The target is a bacterial flagellar FlbD family protein.

Target sequence: MIKVTRFNGEEFVINCDLIEHVEHTPDTVITLTNGHRFVVKESVDEVIGRVLLFKKSIYQFGSNE

Starting antibody Fv, with heavy (H:) and light (L:) chains each numbered sequentially: VH: EVQLVQSGAEVKKPGESLKISCKGSGYTDTDYFIGWVRQMPGKGLEWMGDIHLGNSRPYYSEKFKVQVTISADKSISTAYLQWSSLKASDTAMYYCARLDLAHLGALAYWGQGTLVTVSS VL: DIVMTQTPLSLSVTPGQPASISCRSSQSLEYLFGYTFLHWYLQKPGQSPQLLIYEVSIRAEGVPDRFSGSGSGTDFTLKISRVEAEDVGVYYCMQNQDVLLTFGQGTKVEIK

This is the structural model for those sequences.
């Protein structure tokens, strides 16, 4: 799960396992596997970084304990 | 602005314990990782391991996991690197660094380093 | 662990001439959404390392355009089009595709 921000400032959470692709057009658009699209304030790189660090935190939690 | 400030240089004898610190500022979120990097005199950078500040769970390089302890105190945004019994071979520069979201988890922020000298 | 191998380990360059540094990984660094988790750092003499290039080819803020990165999969290159005195230091590649980060051995760049 990652937190992202709409342009109106509303924060919401996405199941990152449902992300199909992330595009810059020129806004950042997250497309889910069900076809839903969200325009967010975060850059493409920030969205990918959030997914990376989330998966790292899960791996450490489940494997290093 | 994000800053990492490390504790000062240390001169120790073999067998002594040591705990050095890395304090972050310029952010309030604890959902991030701080890593520790060793640089022996005249040598390259070695990743020792890291810790998630929010859950305090460390992850170690195999080489270092029995040699050091990585811990955190999220209430003061501080990560620690600790030895229970120093060896002369622990003489090195130790950096902390933060994995940065805006750079795909790359190390965009580094501490100034803590020189640890262990000599008899 | 992912092993990162740099060549050369030392490079002596005439001012104004190009330099090229190779980095090879023991496995593909491609991961999330086709991104490649390979980054370059510069450690100038007496300083902390600094991020130079991230995701193979993207320059960090303030990095001059004479620095460029390229490559894919397991084979990566850092190029300096015209080496200047301020570029002296040790260059490291690093991967964070794996939960355990690893650095290359470093390449020392000097002016001759």
């Amino acid at each position: 799960m990652i937190k992202v921000t709409r342009f109106n400032g509303e924060e919401f959470v996405i199941n990152c396992d449902l992300i199909e692709h992330v595009e810059h057009t020129p806004d950042t658009v997250i497309t889910l596997t069900n076809g839903h699209r969200f325009v967010v304030k975060e850059s493409v790189d920030e969205v990918i970084g959030r997914v990376l660090l989330f998966k790292k935190s899960i791996y450490q939690f489940g494997s290093n304990e | 602005e994000v800053q990492l400030v490390q504790s000062g240089a240390e001169v120790k004898k073999p067998g002594e314990s040591l705990k050095i610190s890395c304090k972050g500022s310029g952010y309030t979120d604890t959902d991030y990782f701080i890593g520790w990097v060793r640089q022996m005199p005249g040598k390259g950078l070695e990743w020792m391991g890291d810790i998630h500040l929010g859950n305090s769970r460390p992850y170690y390089s195999e080489k270092f996991k029995v040699q050091v302890t990585i811990s955190a105190d999220k209430s003061i945004s501080t990560a620690y690197l600790q030895w229970s019994s120093l060896k002369a071979s622990d003489t090195a520069m130790y950096y902390c660094a933060r994995l940065d979201l805006a750079h795909l988890g790359a190390l965009a922020y580094w501490g100034q380093g803590t020189l640890v000298t262990v000599s008899s | 662990d992912i092993v990162m191998t740099q060549t050369p380990l030392s490079l002596s360059v005439t001012p104004g001439q190009p330099a090229s540094i190779s980095c090879r990984s023991s496995q593909s660094l491609e991961y999330l959404f086709g991104y490649t988790f390979l980054h370059w750092y510069l450690q100038k003499p007496g300083q902390s390392p600094q991020l130079l290039i991230y995701e193979v080819s993207i320059r960090a803020e303030g990095v001059p355009d004479r620095f460029s990165g390229s490559g894919s999969g397991t084979d990566f290159t850092l190029k300096i089009s015209r080496v200047e005195a301020e570029d002296v230091g040790v260059y490291y590649c690093m991967q964070n595709q794996d939960v355990l980060l690893t650095f290359g051995q470093g390449t020392k760049v000097e002016i001759k």

All structures and outcomes here are computed predictions, not laboratory measurements.

Problem: What does the swap H:F33W, in CDR-H1, do to the starting design?

Solution: It is predicted to diminish binding. H:Phe33 rests against target Leu53, Lys56, Ser57 and Gln60, whereas the tryptophan variant cannot be placed reliably. The larger ring may not fit against this end of the helix. The starting design remains the current lead.

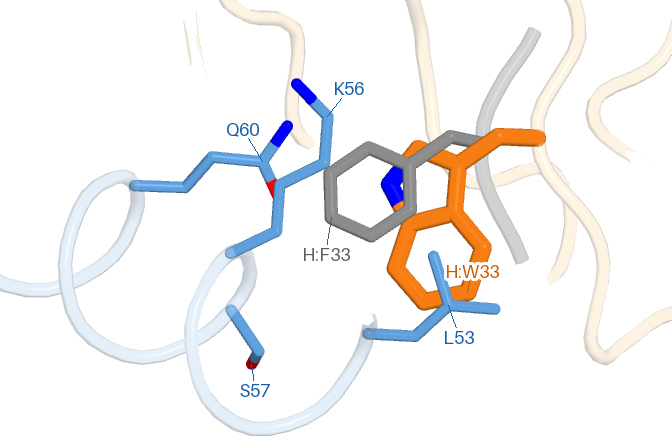
H:F33W is shown with the old side chain gray, the new one orange, and target Leu53, Lys56, Ser57 and Gln60 blue. Throughout, dashed lines are the polar contacts of just the one model drawn; the description keeps to bonds found in a majority of the models.

Problem: How does L:L32H, in CDR-L1, compare with the current lead?

Solution: The modelled interaction gets much weaker. L:Leu32 lies against target Val51, Leu52 and Lys55, and with histidine no dependable binding mode emerges. A polar ring probably suits this largely hydrophobic patch poorly, and leucine stays.

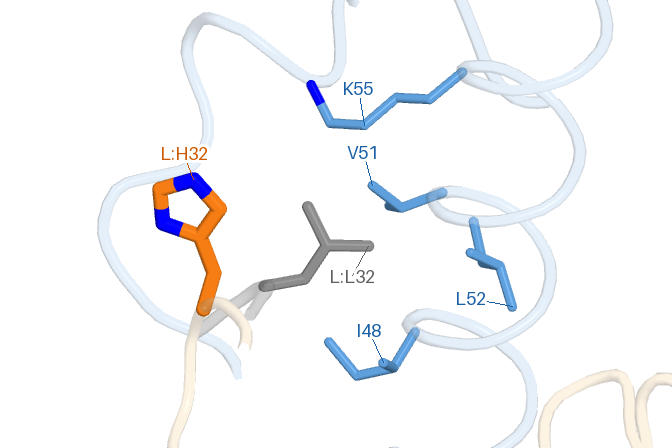
L:L32H is shown beside target Ile48, Val51, Leu52 and Lys55.

Problem: What happens with H:F33W/L:F37L/L:V99T?

Solution: Predicted binding is reduced, and the set is dropped. In the current lead, L:Phe37 touches target Leu52, while L:Val99 in CDR-L3 contacts target Lys56 and Tyr59 and makes a backbone hydrogen bond to that lysine. The variant's contacts are uncertain. H:F33W was unfavorable alone, so it could account for the loss.

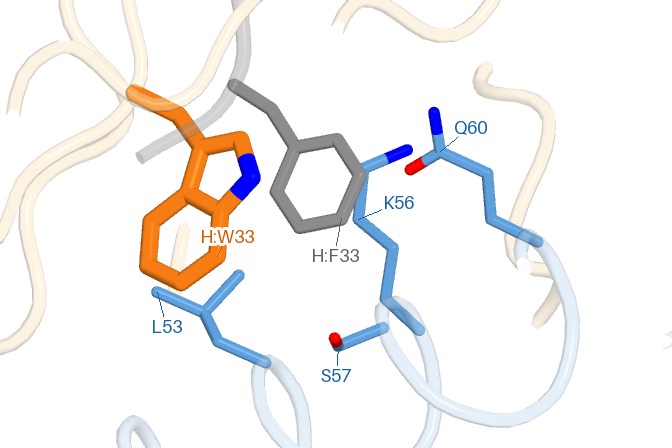
H:F33W appears with target Leu53, Lys56, Ser57 and Gln60.

Problem: What does L:F37L, in CDR-L1, do on its own?

Solution: Predicted binding is essentially unchanged. Leucine meets target Leu52 as phenylalanine did, suggesting that either hydrophobic side chain serves. Nearby, L:Tyr35 gains a hydrogen bond to target Asp45, while L:Leu32 loses touch with target Val51 and Leu52. The swap is not carried forward.

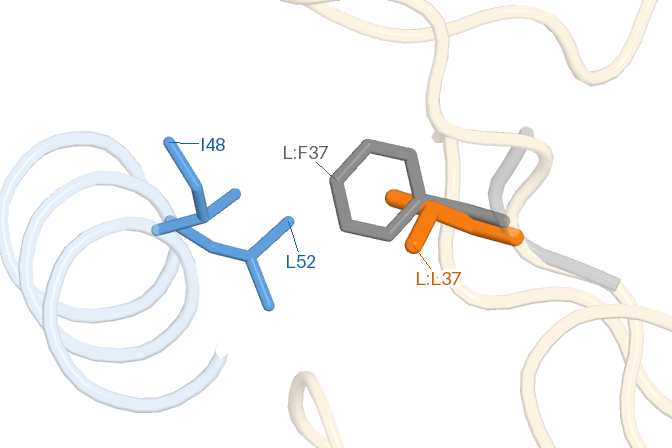
L:F37L is drawn next to target Ile48 and Leu52.

Problem: How does H:R57K/H:P58T/L:Y31K fare?

Solution: This variant is expected to be a much weaker binder and is set aside. In CDR-H2 of the current lead, H:Arg57 leans on target Phe61 and H:Pro58 makes a backbone hydrogen bond to target Asn64. In CDR-L1, L:Tyr31 covers target Leu52. A charge beside that leucine may be costly, but the new arrangement is uncertain and no swap is isolated.

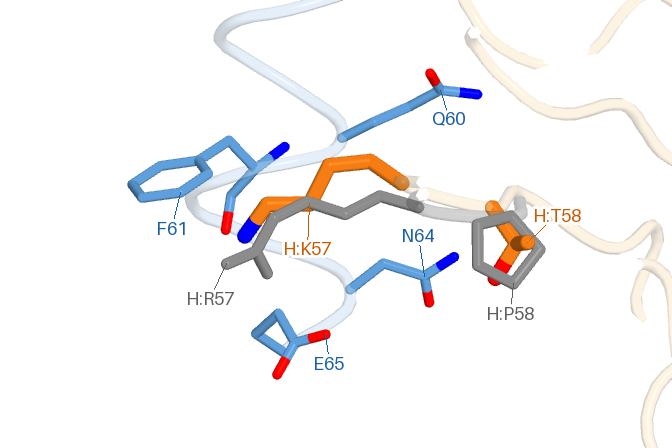
H:R57K/H:P58T is laid onto the earlier design's pose near target Gln60, Phe61, Asn64 and Glu65.

Problem: What follows from H:L99V, in CDR-H3?

Solution: The modelled interface deteriorates. H:Leu99 reaches target Leu53 and Lys56, while the valine variant has no well-defined position on the target. Valine is also hydrophobic, but is perhaps too short to fill the same space. Leucine is retained.

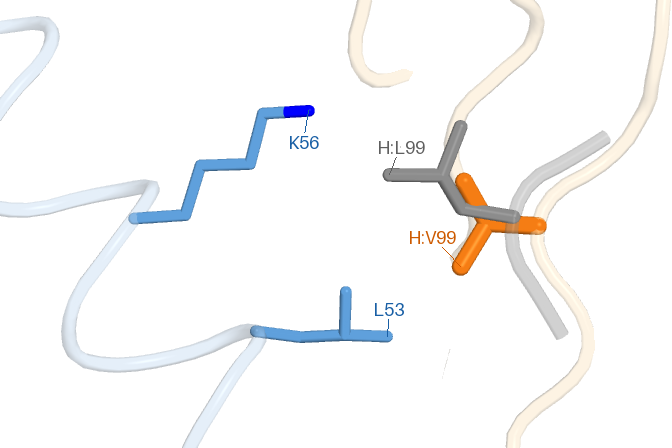
H:L99V is shown with target Leu53 and Lys56.

Problem: What is the effect of H:P58T/H:L104I?

Solution: The pair is predicted to boost binding, and both swaps enter the current lead. H:Ile104 in CDR-H3 contacts target Asp45 and Ile48, as leucine did. H:Thr58 gives up the bond to target Asn64 and has no stable partner, but its neighbors H:Arg57 and H:Tyr59 gain hydrogen bonds to the backbone of target Ser57 and Lys56, respectively. Packing is lost between H:Arg57 and target Phe61, and between L:Val99 and target Lys56. Removing the rigid proline may let CDR-H2 settle differently, though this round cannot separate the swaps.

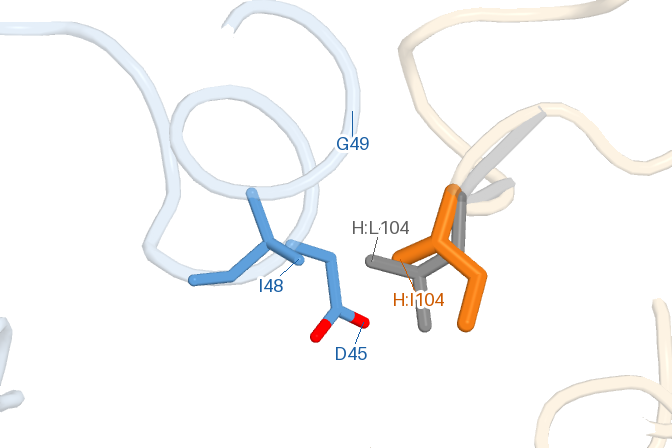
H:L104I appears beside target Asp45, Ile48 and Gly49.

Problem: How does the current lead respond to H:F33E/L:Y31V?

Solution: Predicted binding is sharply reduced, so neither swap is kept. H:Phe33 had covered target Leu53, Lys56 and Ser57, and L:Tyr31 target Leu52. The variant yields no trustworthy complex. Trading these rings for a charge and a small side chain plausibly leaves both leucines poorly covered.

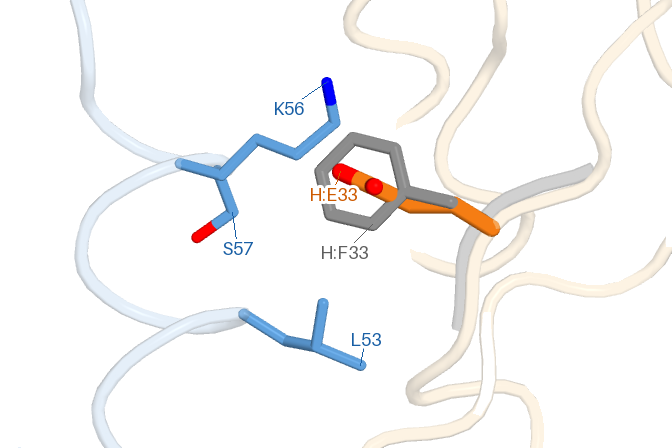
H:F33E is overlaid on the earlier design's pose with target Leu53, Lys56 and Ser57.

Problem: What does H:R57L/L:Y35A/L:Y54H do?

Solution: The modelled interaction becomes far weaker, and the current lead stands. H:Arg57 had hydrogen bonded to the backbone of target Ser57 and Tyr59. L:Tyr35 and the framework residue L:Tyr54 both bonded to target Asp45, with L:Tyr35 also touching target Ile48. Leucine and alanine side chains cannot form such bonds, a possible cause, although the variant's contacts are unresolved.

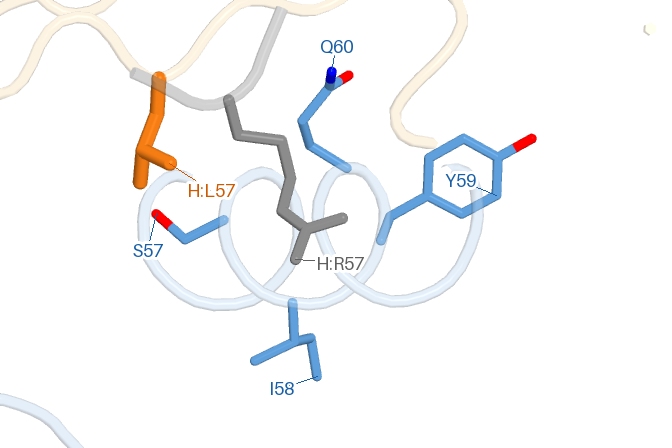
H:R57L is drawn with target Ser57, Ile58, Tyr59 and Gln60.

Problem: Where does H:Y59A/H:L101D/L:Y54E stand against the current lead?

Solution: It is predicted to diminish binding greatly and is discarded. Beforehand, H:Tyr59 engages target Lys56 and Tyr59, H:Leu101 lies over target Gly49, Arg50 and Leu53, and L:Tyr54 bonds to target Asp45. No reliable placement follows the swaps. The new carboxylates may be repelled by target Asp45 and Glu46.

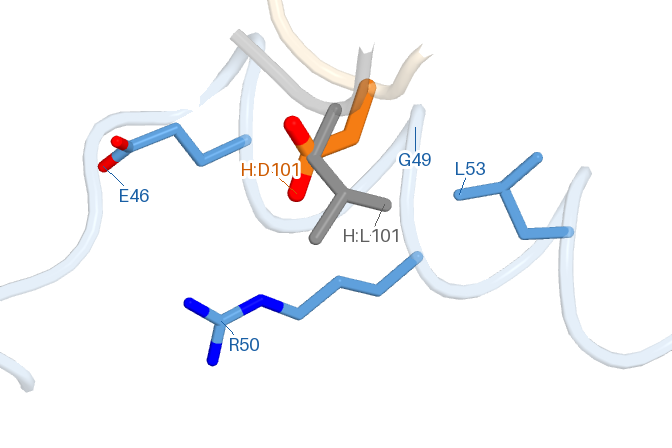
H:L101D is shown among target Glu46, Gly49, Arg50 and Leu53.

Problem: What happens with H:L101A, in CDR-H3?

Solution: The modelled interface improves, and the swap joins the current lead. Alanine keeps contact with target Gly49 and Arg50 but no longer reaches Leu53. L:Val99 regains its packing against target Lys56, and H:Arg57 exchanges its hydrogen bond to target Ser57 for packing. A small side chain opposite a glycine may let the loop sit more comfortably on the helix.

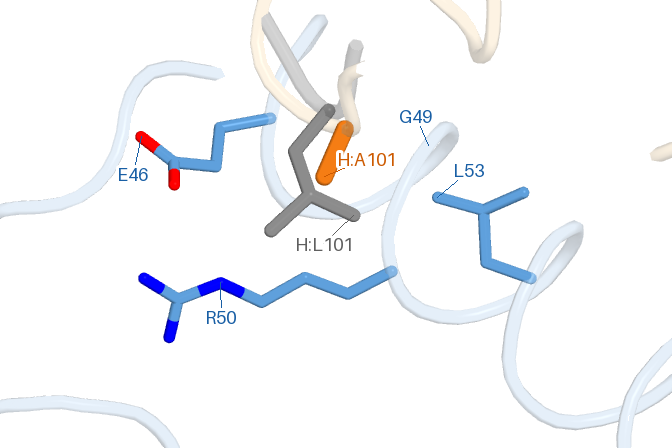
H:L101A is shown among target Glu46, Gly49, Arg50 and Leu53.

Problem: How does H:F33V/H:R57H/L:Y35M compare?

Solution: A much weaker binder is expected, so the set is dropped. H:Val33 keeps target Leu53 and Lys56 but loses Ser57. H:His57 bonds to the backbone of target Ile58 instead of Tyr59, and L:Met35 still meets target Ile48. Despite some new packing elsewhere, H:Tyr59 loses its bond to target Lys56, H:Leu99 parts from that lysine, and H:Ile104 from target Ile48. The fit seems to shift broadly, with no one swap clearly responsible.

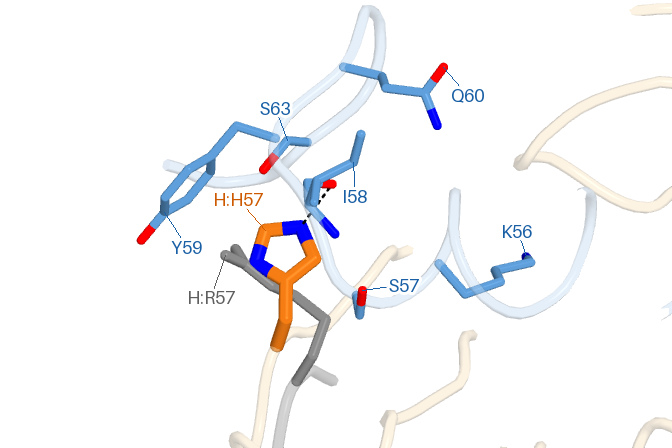
H:R57H appears with target Lys56 through Gln60 and Ser63.

Problem: What does the reversal H:I104L do?

Solution: Predicted binding stays about the same, and the current lead keeps isoleucine. Either isomer sits against target Asp45 and Ile48. This suggests that the earlier gain from H:P58T/H:L104I owed more to H:P58T, although the background has since changed.

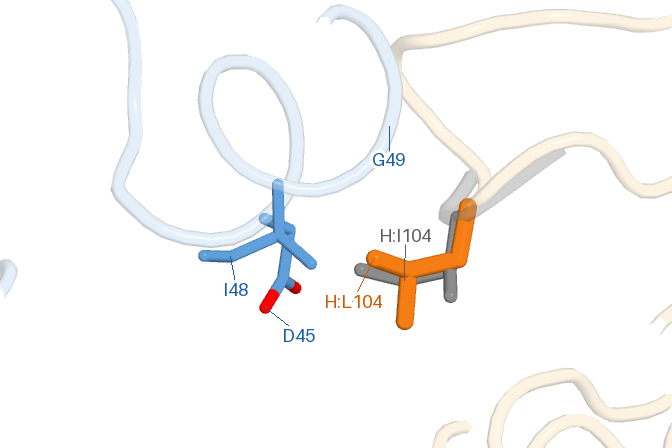
H:I104L is drawn beside target Asp45, Ile48 and Gly49.

Problem: What is the result of H:Y59D/H:I104L/L:I58K?

Solution: The modelled interaction gets stronger, and all three swaps are carried forward. In CDR-L2, L:Ile58 only grazed target Asp45, whereas lysine lies against it and forms a salt bridge. H:Asp59 gives up the tyrosine's contacts and just brushes target Lys56, while H:Arg57 gains packing against target Tyr59. H:Leu104 keeps the same partners and was neutral alone. Better charge matching is a likely explanation, but the shares of the two charged swaps are unknown.

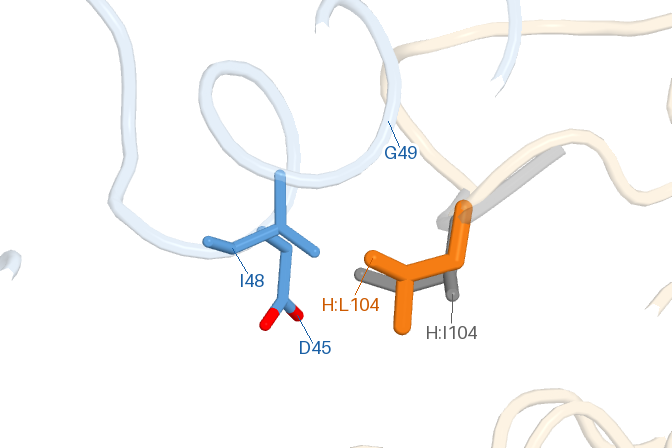
H:I104L is shown with target Asp45, Ile48 and Gly49.

Problem: How does H:R57Q/L:F33D/L:F37R fare?

Solution: The modelled interface deteriorates severely, and the swaps are rejected. H:Gln57 keeps the bond to the backbone of target Tyr59 but loses arginine's packing and its bond to target Lys56. L:Phe33 had covered target Ile19 and Ile48, whereas aspartate scarcely reaches Ile48. L:Arg37 still contacts target Leu52, but L:Tyr31 and L:Leu32 come away from it. Charges probably disrupt this hydrophobic cluster.

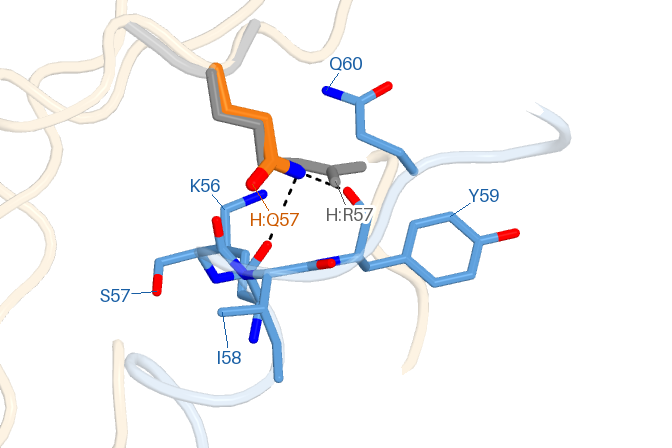
H:R57Q appears alongside target Lys56 through Gln60.

Problem: What follows from H:H52T/H:A102H?

Solution: Predicted binding is reduced, leaving the current lead in place. H:His52 in CDR-H2 touches target Ser57, while threonine finds no lasting contact. H:Ala102 in CDR-H3 fits against target Glu46, while histidine only skims Ser43, Asp45 and Glu46. L:Tyr54 also loses its bond to target Asp45. Lost reach at one site, added bulk at the other, or both could be responsible.

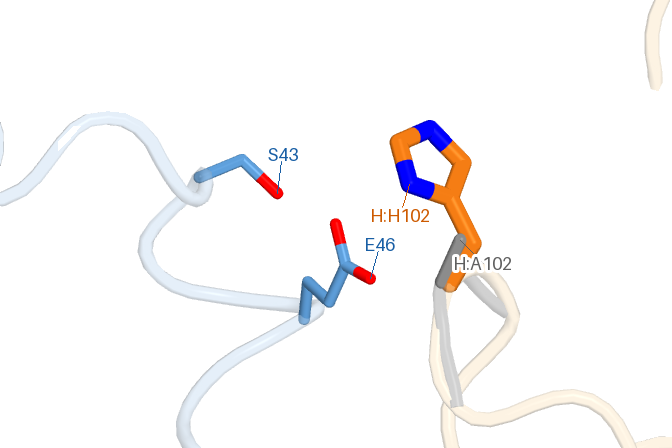
H:A102H is drawn near target Ser43 and Glu46.

Problem: What is the effect of H:R57W/L:Y31E/L:Y35N?

Solution: The set is predicted to diminish binding substantially and is not adopted. H:Trp57 lies along target Ser57, Tyr59 and Gln60, keeping the backbone bond to Tyr59 but not Lys56. L:Glu31 loses the tyrosine's hold on target Leu52, while L:Asn35 still touches target Ile48. L:Glu55 now sits close to target Asp45, so repulsion may add to the lost packing.

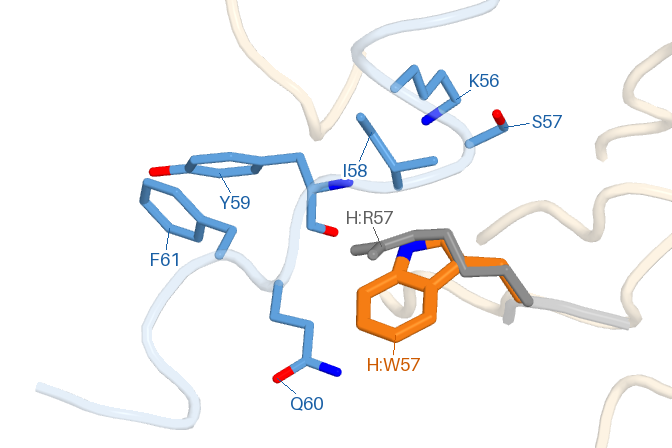
H:R57W is shown with target Lys56 through Phe61.

Problem: What does the framework swap L:Y54F do?

Solution: Predicted binding is about unchanged, and tyrosine stays. Phenylalanine lacks the hydroxyl that bonded to target Asp45 and hardly contacts that residue. The bond appears dispensable here, perhaps because L:Lys58 also engages the aspartate.

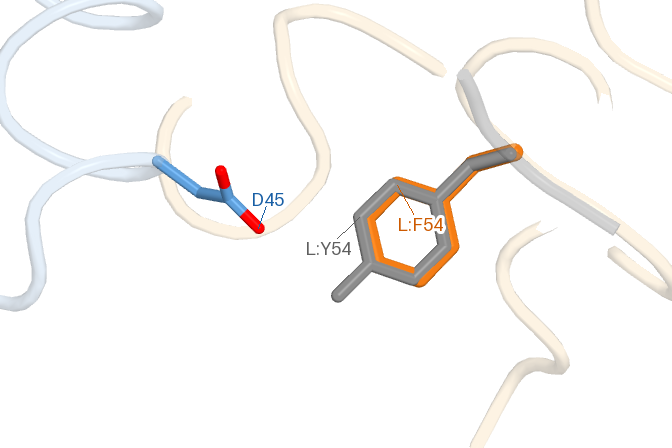
L:Y54F appears next to target Asp45.

The best design overall carries H:P58T/H:Y59D/H:L101A/L:I58K. It is expected to be a far stronger binder than the start, and its interface is modelled with confidence.

Final sequence: VH: EVQLVQSGAEVKKPGESLKISCKGSGYTDTDYFIGWVRQMPGKGLEWMGDIHLGNSRTDYSEKFKVQVTISADKSISTAYLQWSSLKASDTAMYYCARLDAAHLGALAYWGQGTLVTVSS VL: DIVMTQTPLSLSVTPGQPASISCRSSQSLEYLFGYTFLHWYLQKPGQSPQLLIYEVSKRAEGVPDRFSGSGSGTDFTLKISRVEAEDVGVYYCMQNQDVLLTFGQGTKVEIK

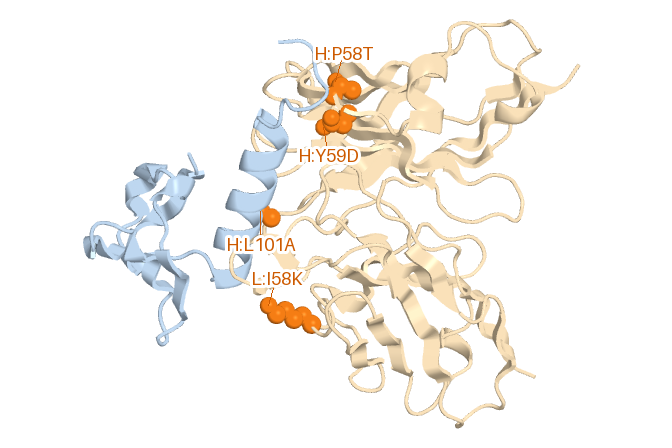
The whole final complex shows the target in pale blue and the binder in pale orange, with side chains that differ from the start as orange spheres.

The predictions favor a binder that follows the target helix from Asp45 to Ile58 and covers its hydrophobic face. L:Tyr31, L:Leu32, L:Phe33, L:Tyr35 and L:Phe37 supply aromatic or aliphatic side chains around target Ile19, Ile48, Val51 and Leu52, with leucine also tolerated at L:37. Over target Leu53 and Lys56, size seems to matter: H:Phe33 is preferred to tryptophan and H:Leu99 to valine. Alanine suits H:101, opposite target Gly49, and possibly H:102, while H:104 accepts leucine or isoleucine.

At the ends of this face, the favored design has polar partners. L:Lys58 pairs with target Asp45, H:Asp50 pairs with target Lys56, and H:Arg57 hydrogen bonds to the target backbone where the helix ends, with threonine rather than proline beside it. The predictions argue against histidine at L:32 and, on the less direct evidence of combined swaps, against charges in the CDR-L1 cluster, acidic residues near target Asp45 and Glu46, and replacing H:Arg57.